Student: How can a small helical binder grip a surface where isoleucines and tyrosines lie among lysines and glutamates? It has to cover greasy side chains while accommodating the charges beside them. The target is a putative zinc ribbon domain-containing protein.

Its sequence is: MVQKTICQSCGTPIVSEEEFGTNADGSLNYEYCRKCFQNGKFTEPNITMEEMIKKVATEMIEIEKIPSKYAYKIAREYIPELKRWRSGPKS

The starting minibinder is: DEYEEVFEELEEIAKELAKKDSQYAKKFRILLRGFREYFEDFVERARKKPSKRARRIFRKYKRIVRIFKRAYKSESIFDLRELRKLAFRVQ

Backbone model:
């Protein structure tokens, strides 16, 4: 059984070493994927949560062929719960 | 009726997943809510226009629910992205 790690920025499953993000020192970051986090920084530092929701939903529609209605429902429920976007307690 | 039975099965799975405090369980519950809406939309159309085609599609929905039951009961980590693709290809 392979444990899957979920990117805390975009919600994608990370299933292999090359998909993990990187810290400033070059080591792997186990919270974020490589598309979202490189060299210790978010690759899109100014993207809003709503823009990320649209981006993720669009990928589900275009790549996974999930109908738009359900892709947005899934993304809208899922993205706000990720560490990067959480508005609740910061500790 | 048999549509209501599927709704009850989905609710049972959601209740069992609610007992778990893991990212897997949270993500699976979100998938189930999207799938429930997908099935609801089908049921509305199927009740308006009963047909052999609608019956064939309904059997596919029942098969997906069986897969969901196996996935959550075995507690095996499954690639939820692949399961999501399968679930939304019924029609």
């Amino acid at each position: 059984m392979v444990q899957k790690t979920i990117c805390q920025s975009c919600g994608t499953p990370i299933v292999s070493e090359e998909e993990f993000g990187t810290n400033a020192d070059g080591s792997l970051n186990y919270e974020y994927c490589r598309k979202c986090f490189q060299n210790g920084k978010f690759t899109e530092p100014n993207i809003t949560m709503e823009e990320m929701i649209k981006k993720v939903a669009t990928e589900m529609i275009e790549i996974e062929k999930i109908p738009s209605k359900y892709a947005y429902k899934i993304a809208r429920e899922y993205i706000p719960e990720l560490k990067r976007w959480r508005s609740g307690p910061k500790s | 009726d048999e549509y209501e039975e599927v709704f009850e099965e989905l609710e049972e799975i959601a209740k069992e997943l609610a007992k778990k405090d893991s990212q897997y369980a949270k993500k699976f519950r979100i998938l189930l809510r999207g799938f429930r809406e997908y099935f609801e939309d089908f049921v509305e159309r199927a009740r308006k226009k009963p047909s052999k085609r609608a019956r064939r599609i309904f059997r596919k929905y029942k098969r997906i629910v069986r897969i969901f039951k196996r996935a959550y009961k075995s507690e095996s980590i499954f690639d939820l992205r692949e399961l999501r693709k399968l679930a939304f290809r019924v029609q």

Tutor: Every structure and binding effect we discuss is computed, not measured. The binder meets the target with its second and fourth helices, and each variant is made from the best design so far.

Student: Binder Tyr38, in helix 2, rests against target Tyr70. Does Tyr38 to Met push affinity up or down?

Tutor: Down, by the prediction. Methionine still reaches Tyr70, but may fit against it less well than another ring does. Binder Phe88 also loses contact with target Pro67.

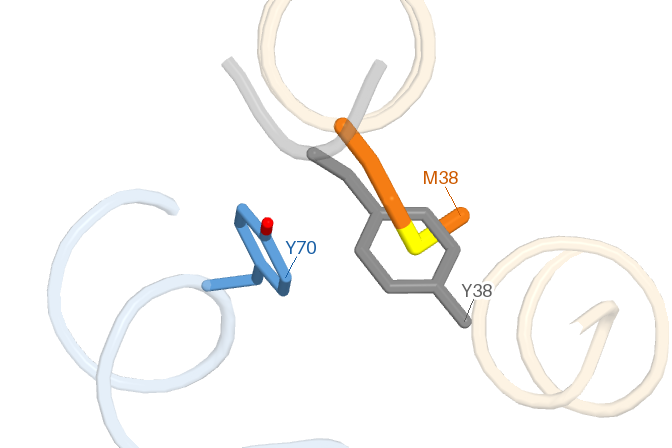
Binder Tyr38 to Met beside target Tyr70, with the old side chain gray, the new one orange and the target blue. These views use one predicted model apiece and draw its polar contacts as dashes; a bond that most other predictions lack is treated as absent in the text.

Student: Binder Asp21, in a loop, has no steady partner, while Lys27, in helix 2, touches target Tyr78 and hydrogen-bonds to the backbone of target Gly11. Does pairing Asp21 to Glu with Lys27 to Tyr raise, lower or preserve binding?

Tutor: It raises predicted binding, and both mutations carry forward. Glu21 finds no steady partner either. Tyr27 gives up the hydrogen bond and lies against target Ile6 and Tyr78, while binder Arg81 gains a salt bridge to target Glu19. Added nonpolar contact is a plausible cause, though this variant cannot separate the two mutations.

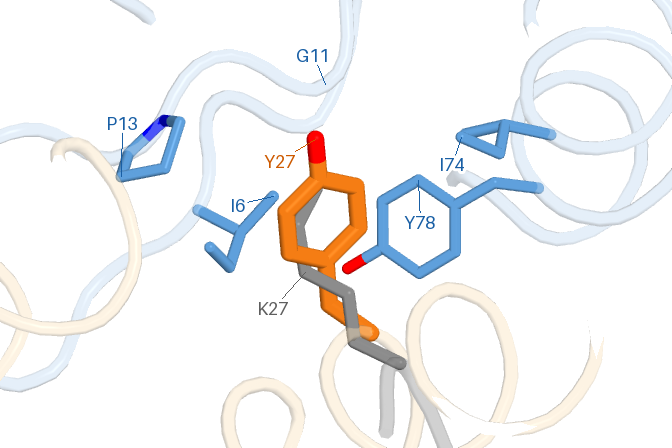
Binder Lys27 to Tyr, with target Ile6, Gly11, Pro13, Ile74 and Tyr78.

Student: Binder Arg70, in helix 3, makes no lasting contact with the target. Is Arg70 to Leu likely to strengthen binding?

Tutor: No, it is predicted to be neutral, so arginine stays. Leucine makes no lasting contact either, which probably explains why losing the charge matters little.

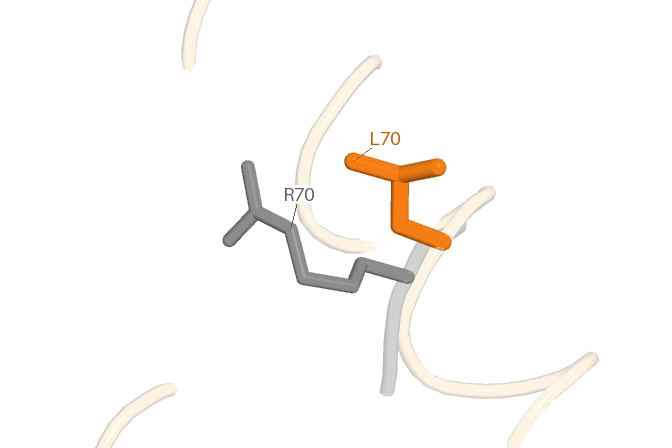
Binder Arg70 to Leu, with no target residue near enough to draw.

Student: Binder Phe78, in a loop, grazes target Val15. Should the Phe78 to Leu variant bind worse than the best design so far?

Tutor: No, about the same in the prediction, and it is not kept. Leucine has no steady partner, suggesting that the ring's glancing contact is worth little.

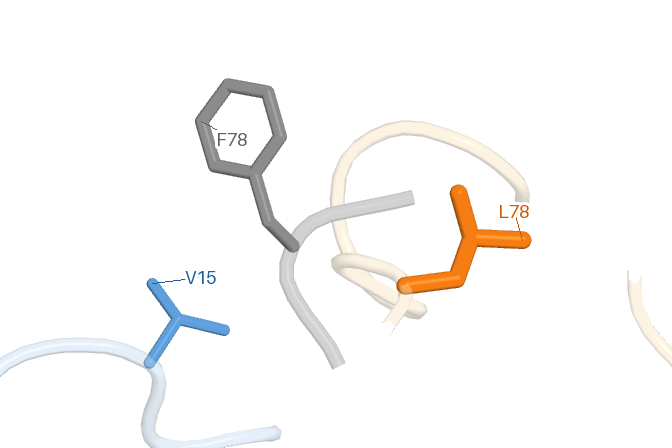
Binder Phe78 to Leu near target Val15.

Student: Binder Arg84, in helix 4, forms a salt bridge with target Glu64 and leans on target Ile66. Does Arg84 to Leu enhance affinity?

Tutor: No, predicted affinity is greatly diminished. The variant cannot be placed reliably on the target, so its contacts are unknown. Arginine offers both a hydrocarbon stem and a charged tip, and leucine presumably cannot replace that combination.

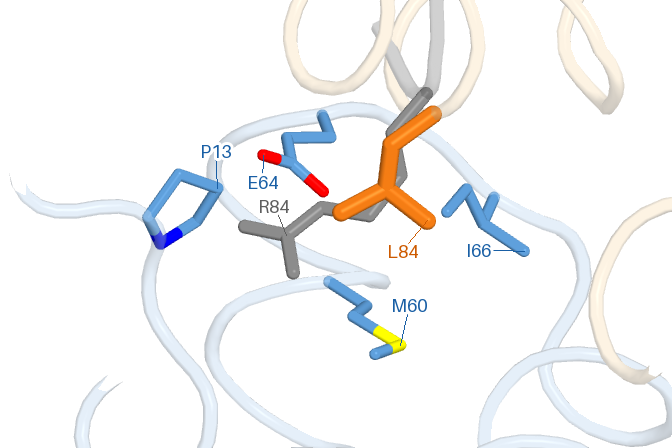
Binder Arg84 to Leu, with target Pro13, Met60, Glu64 and Ile66.

Student: Binder Gly34, in helix 2, only brushes target Tyr70 and Lys73. What does Gly34 to Asp do to binding?

Tutor: It impairs modelled binding. Aspartate forms a salt bridge with target Lys73 but also sits near target Glu77, and repulsion may outweigh the gain. Binder Glu37 loses its bridge to target Lys69, and binder Ile30 loses touch with target Ile74.

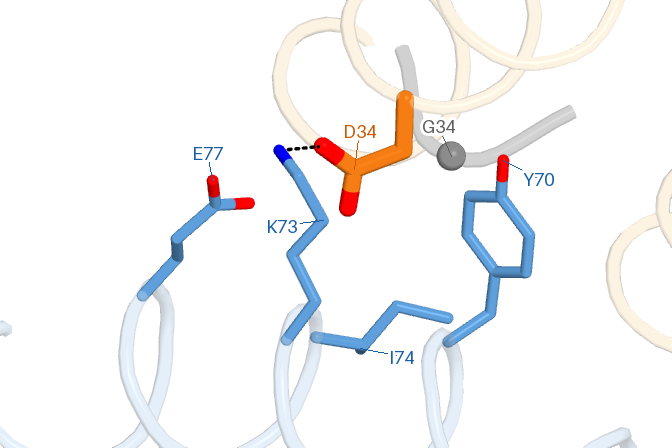
Binder Gly34 to Asp, with target Tyr70, Lys73, Ile74 and Glu77.

Student: In helix 2, binder Ile30 sits against target Ile74, Glu77 and Tyr78, and binder Tyr38 against target Tyr70. Which way do Ile30 to Arg and Tyr38 to Trp together push affinity?

Tutor: Far down, in the prediction, with no trustworthy bound arrangement. A charge entering a largely nonpolar patch could be responsible, as could an oversized ring, or both.

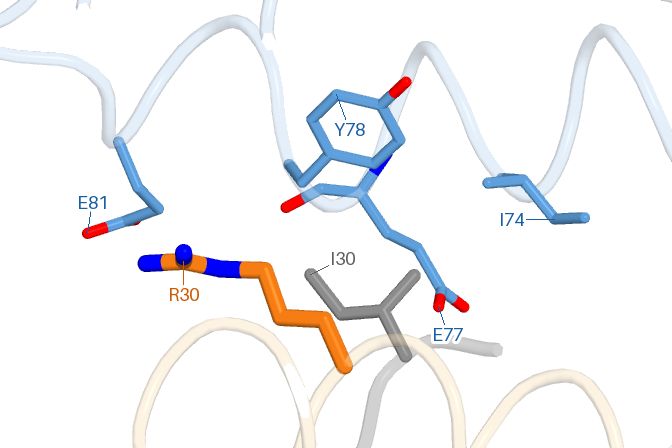
Binder Ile30 to Arg, with target Ile74, Glu77, Tyr78 and Glu81.

Student: Back at binder Gly34, with its faint touch on target Tyr70 and Lys73, does Gly34 to Ala raise, lower or preserve binding?

Tutor: It raises computed binding, and Ala34 joins the best design so far. Its methyl group meets target Lys73 and Ile74, although binder Arg81 loses its bridge to target Glu19. Alanine probably fills a small gap without aspartate's charge, and it generally favors a helix more than glycine does.

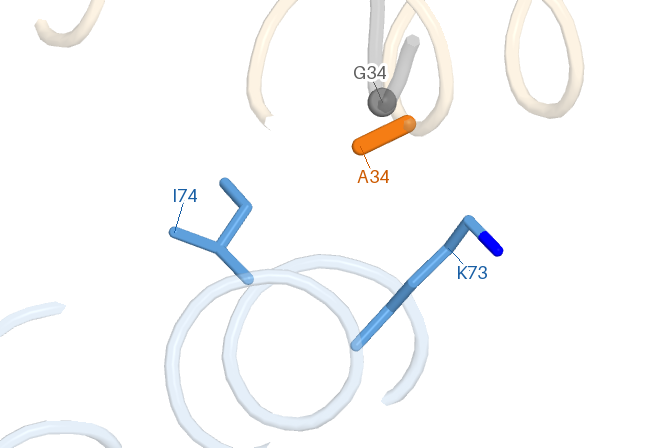
Binder Gly34 to Ala beside target Lys73 and Ile74.

Student: Binder Tyr27 contacts target Ile6 and Tyr78. Is Tyr27 to Phe likely to strengthen binding?

Tutor: Yes, that is the prediction, and Phe27 is kept. The ring retains both partners and adds target Glu81 and Leu82. With no hydroxyl to satisfy, it may settle more snugly into this mostly nonpolar patch. Elsewhere, binder Asp79 replaces binder Ile77 against target Pro13, and binder Arg81 gains a hydrogen bond to target Thr12.

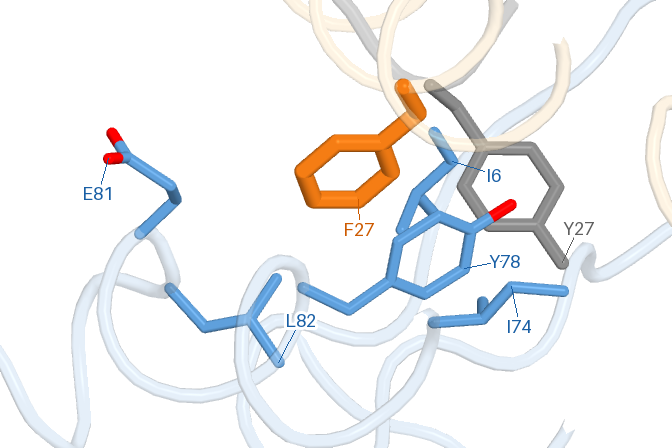
Binder Tyr27 to Phe, with target Ile6, Ile74, Tyr78, Glu81 and Leu82.

Student: Binder Tyr38 still lies against target Tyr70. Should the Tyr38 to Asn variant bind worse than the best design so far?

Tutor: Yes, it is expected to bind far worse. Asparagine still touches Tyr70, but a small polar amide is probably a poor substitute for a broad ring. Binder Ala34 also loses contact with target Lys73, and binder Arg81 its hydrogen bond to target Thr12.

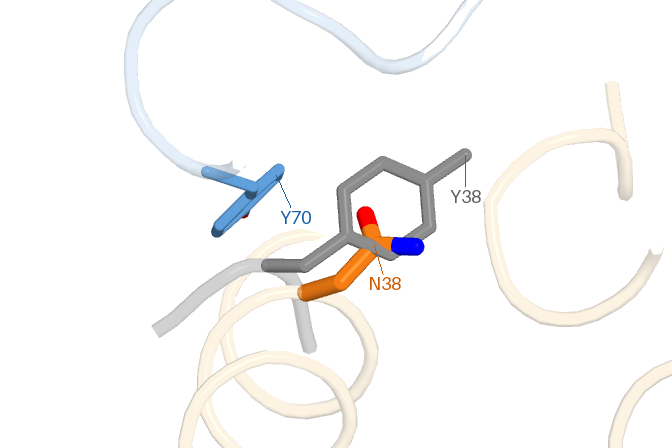
Binder Tyr38 to Asn beside target Tyr70.

Student: Binder Ser76, in a loop, just reaches target Lys4. Does the Ser76 to Trp variant show enhanced affinity?

Tutor: No, predicted affinity is comparable, and serine stays. Even tryptophan only skims Lys4, so the extra bulk seems to find nothing to fill.

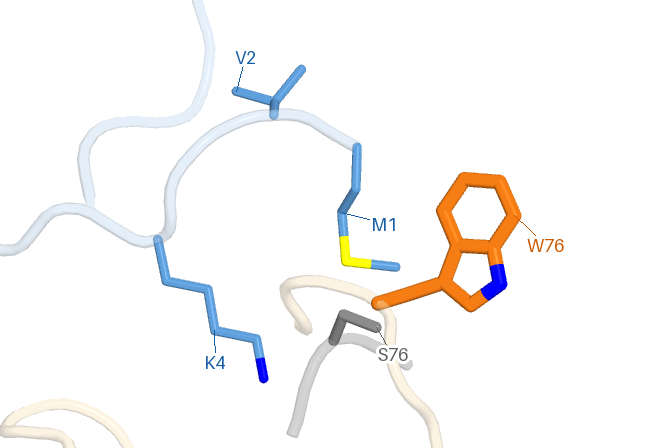
Binder Ser76 to Trp, with target Met1, Val2 and Lys4.

Student: Binder Leu80, in helix 4, lightly touches target Tyr78, while binder Tyr38 meets target Tyr70. What do Tyr38 to Leu and Leu80 to Phe do together?

Tutor: They severely impair predicted binding. Leu38 keeps contact with target Tyr70 and Phe80 reaches target Pro13, but binder Glu37 comes off Tyr70. Losing the ring at position 38 would fit the methionine and asparagine results, though Phe80 may share the blame.

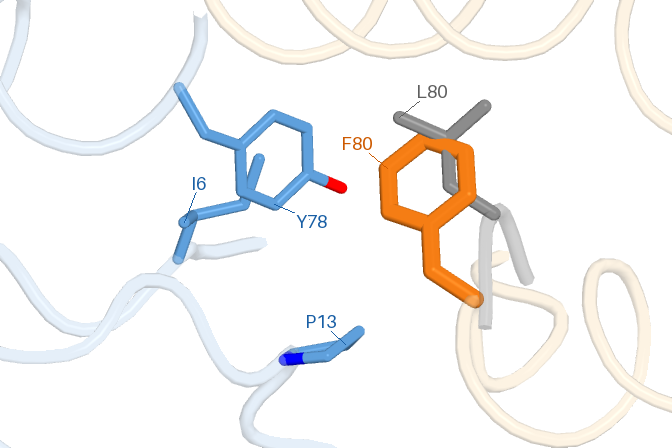
Binder Leu80 to Phe, with target Ile6, Pro13 and Tyr78.

Student: In helix 2, binder Gln23 hydrogen-bonds to target Gln8, and binder Ile30 covers target Ile74, Glu77 and Tyr78. Do Gln23 to Tyr and Ile30 to Val together move affinity up or down?

Tutor: Down, as modelled. Tyr23 hydrogen-bonds to target Arg86 instead, Val30 keeps isoleucine's partners, and binder Phe27 loses target Glu81. The smaller valine may fill the space less well, or the exchanged hydrogen bond may be poorer; the pair leaves that open.

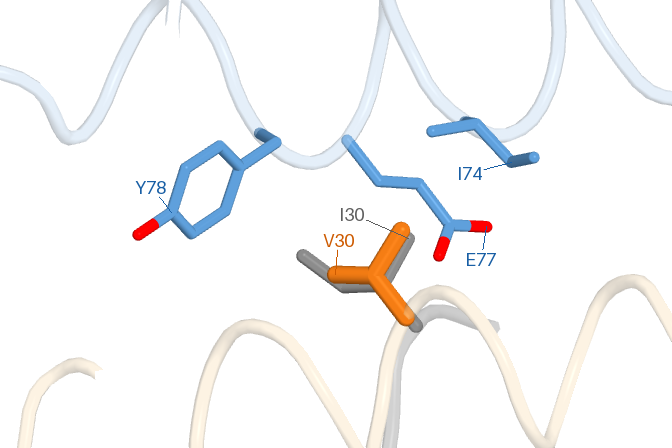
Binder Ile30 to Val, with target Ile74, Glu77 and Tyr78.

Student: Binder Phe27 nestles among target Ile6, Tyr78, Glu81 and Leu82. Does Phe27 to Lys raise, lower or preserve binding?

Tutor: It lowers predicted binding. Of those partners, lysine keeps only Tyr78, and it forms no salt bridge with target Glu81. Because this restores the starting residue with no other mutation, it supports the idea that the patch prefers a nonpolar ring.

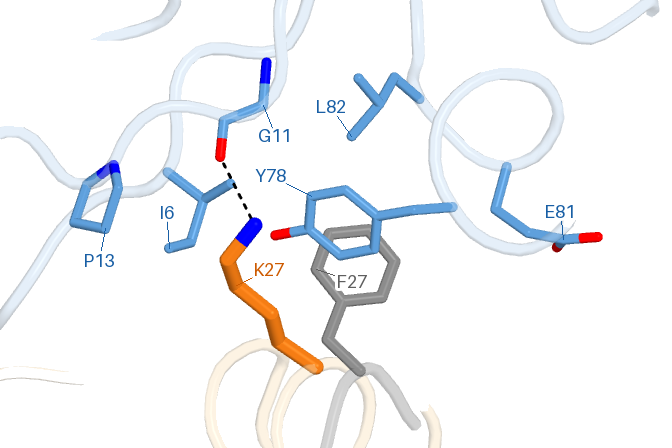
Binder Phe27 to Lys, with target Ile6, Tyr78, Glu81 and Leu82 among the residues drawn.

Student: Binder Arg81, in helix 4, hydrogen-bonds to target Thr12 and rests on target Pro13, while binder Ile30 touches target Ile74, Glu77 and Tyr78. Is Ile30 to Leu with Arg81 to Phe likely to strengthen binding?

Tutor: No, the pair is predicted to weaken it. Leu30 misses target Ile74, and Phe81 contacts target Ile6 and Pro13 but cannot make the hydrogen bond. Either the altered branching or the lost polar contact could account for the drop.

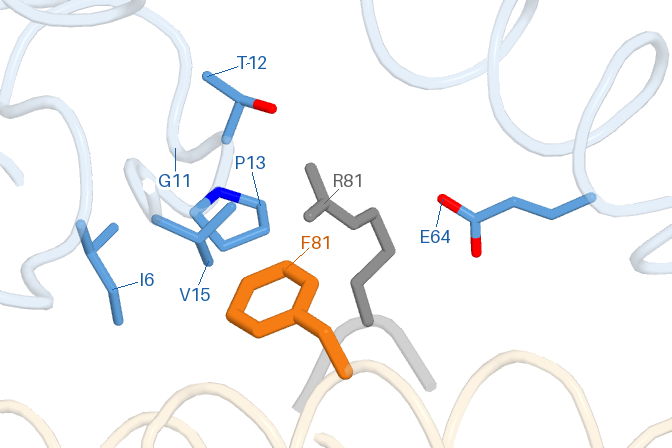
Binder Arg81 to Phe, with target Ile6, Gly11, Thr12, Pro13, Val15 and Glu64.

Student: Binder Ile77, in a loop, now has only a glancing contact with target Lys4. Should the Ile77 to Trp variant bind worse?

Tutor: No, it is expected to bind about the same, and isoleucine stays. Tryptophan finds no steady partner. Binder Glu37 loses its salt bridge to target Lys73, which hints that this bridge is dispensable.

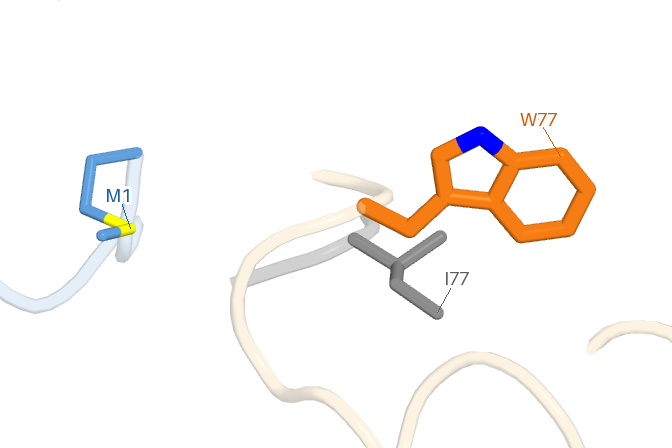
Binder Ile77 to Trp near target Met1.

Student: In the same loop, binder Asp79 sits against target Pro13. Does Asp79 to Ser enhance affinity over the best design so far?

Tutor: No, computed affinity is diminished. Serine makes no lasting contact, and binder Ile77 takes over at Pro13. In helix 4, binder Arg81, Lys85 and Phe88 lose contacts with target Thr12, Glu64 and Pro67, respectively, so aspartate may help position that helix.

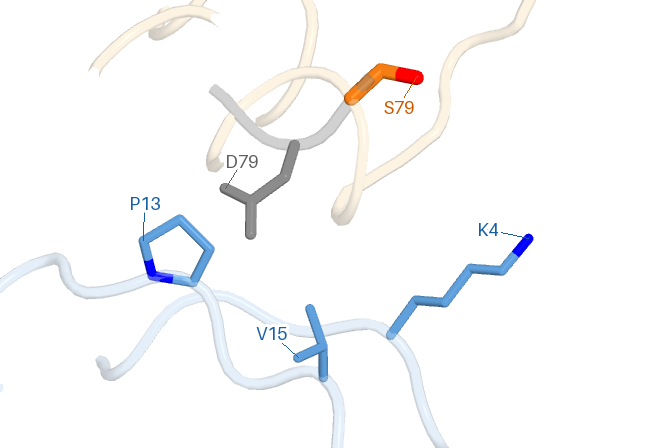
Binder Asp79 to Ser, with target Lys4, Pro13 and Val15.

Student: Binder Phe88, in helix 4, is surrounded by target Ile66, Pro67, Tyr70 and Ile74. What does Phe88 to Ser do to binding?

Tutor: It sharply impairs predicted binding, and no dependable complex emerges. A small polar serine would presumably leave that hydrophobic cluster uncovered.

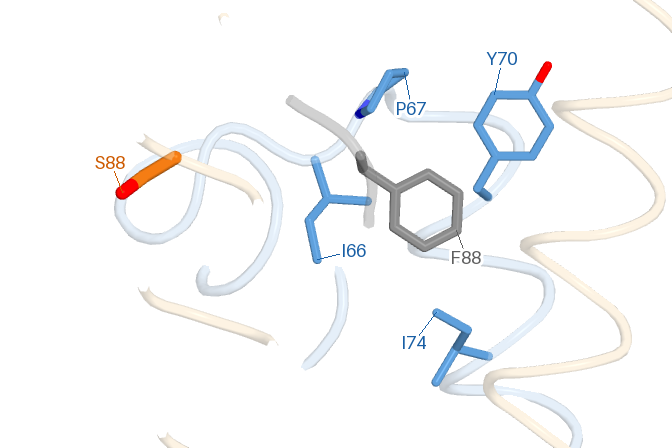
Binder Phe88 to Ser laid onto the earlier design's pose, with target Ile66, Pro67, Tyr70 and Ile74.

Student: Binder Ala34 meets target Lys73 and Ile74, and binder Phe88 covers that same cluster. Do Ala34 to Trp and Phe88 to Leu together push affinity up or down?

Tutor: Far down, by the prediction, and the binder's placement is too uncertain to read contacts from. Tryptophan may crowd a space suited to a methyl group, and leucine may underfill the cluster, but neither effect is isolated.

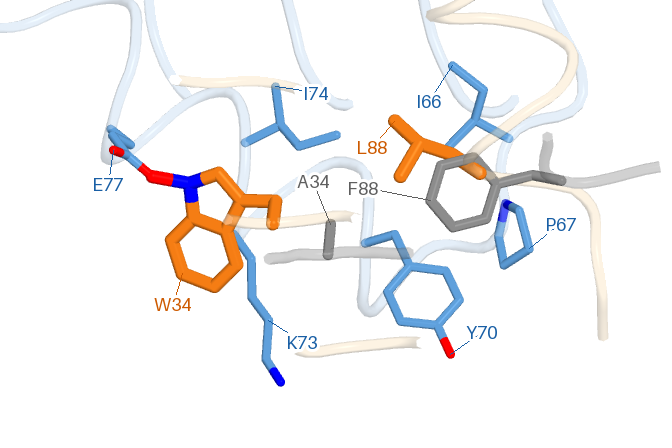
Binder Phe88 to Leu and Ala34 to Trp, with target Ile66, Pro67, Tyr70, Lys73, Ile74 and Glu77.

Student: Which design is best overall?

Tutor: The one carrying Asp21 to Glu, Gly34 to Ala and, by way of tyrosine, Lys27 to Phe. It is predicted to bind far better than the start, with a confidently modelled interface.

Its sequence is: DEYEEVFEELEEIAKELAKKESQYAKFFRILLRAFREYFEDFVERARKKPSKRARRIFRKYKRIVRIFKRAYKSESIFDLRELRKLAFRVQ

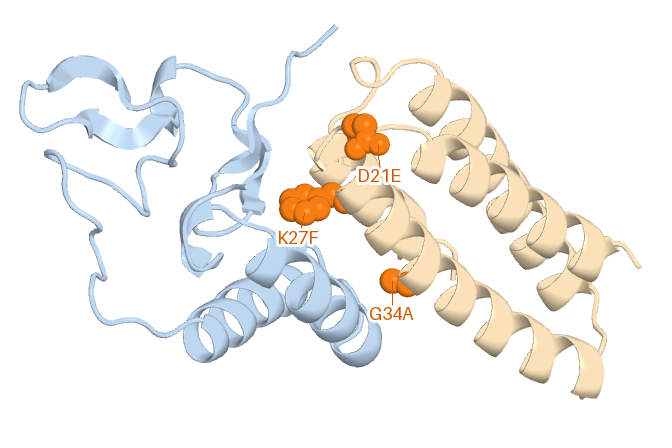
The whole final complex, with the target pale blue, the binder pale orange and side chains that differ from the start as orange spheres.

Student: So what does this target want from a binder?

Tutor: The predictions favor well-fitted nonpolar contacts bordered by polar partners. On binder helix 2, that means phenylalanine at 27 against target Ile6, Tyr78 and Leu82, a small alanine at 34 against target Lys73 and Ile74, and tyrosine at 38 against target Tyr70. Binder Ile30 seems worth keeping, though it only changes alongside other mutations. On helix 4, they favor Phe88 over the hydrophobic cluster and Arg84 paired with target Glu64, with binder Asp79 in the preceding loop against target Pro13.

They argue against lysine at binder position 27, aspartate at 34, serine at 79, giving up the rings at 38 or 88, and trading Arg84 for a purely greasy leucine. The hydrophobic replacements at binder positions 70, 76, 77 and 78 bring no predicted gain, so nonpolar surface appears to pay only where the target has a place to receive it.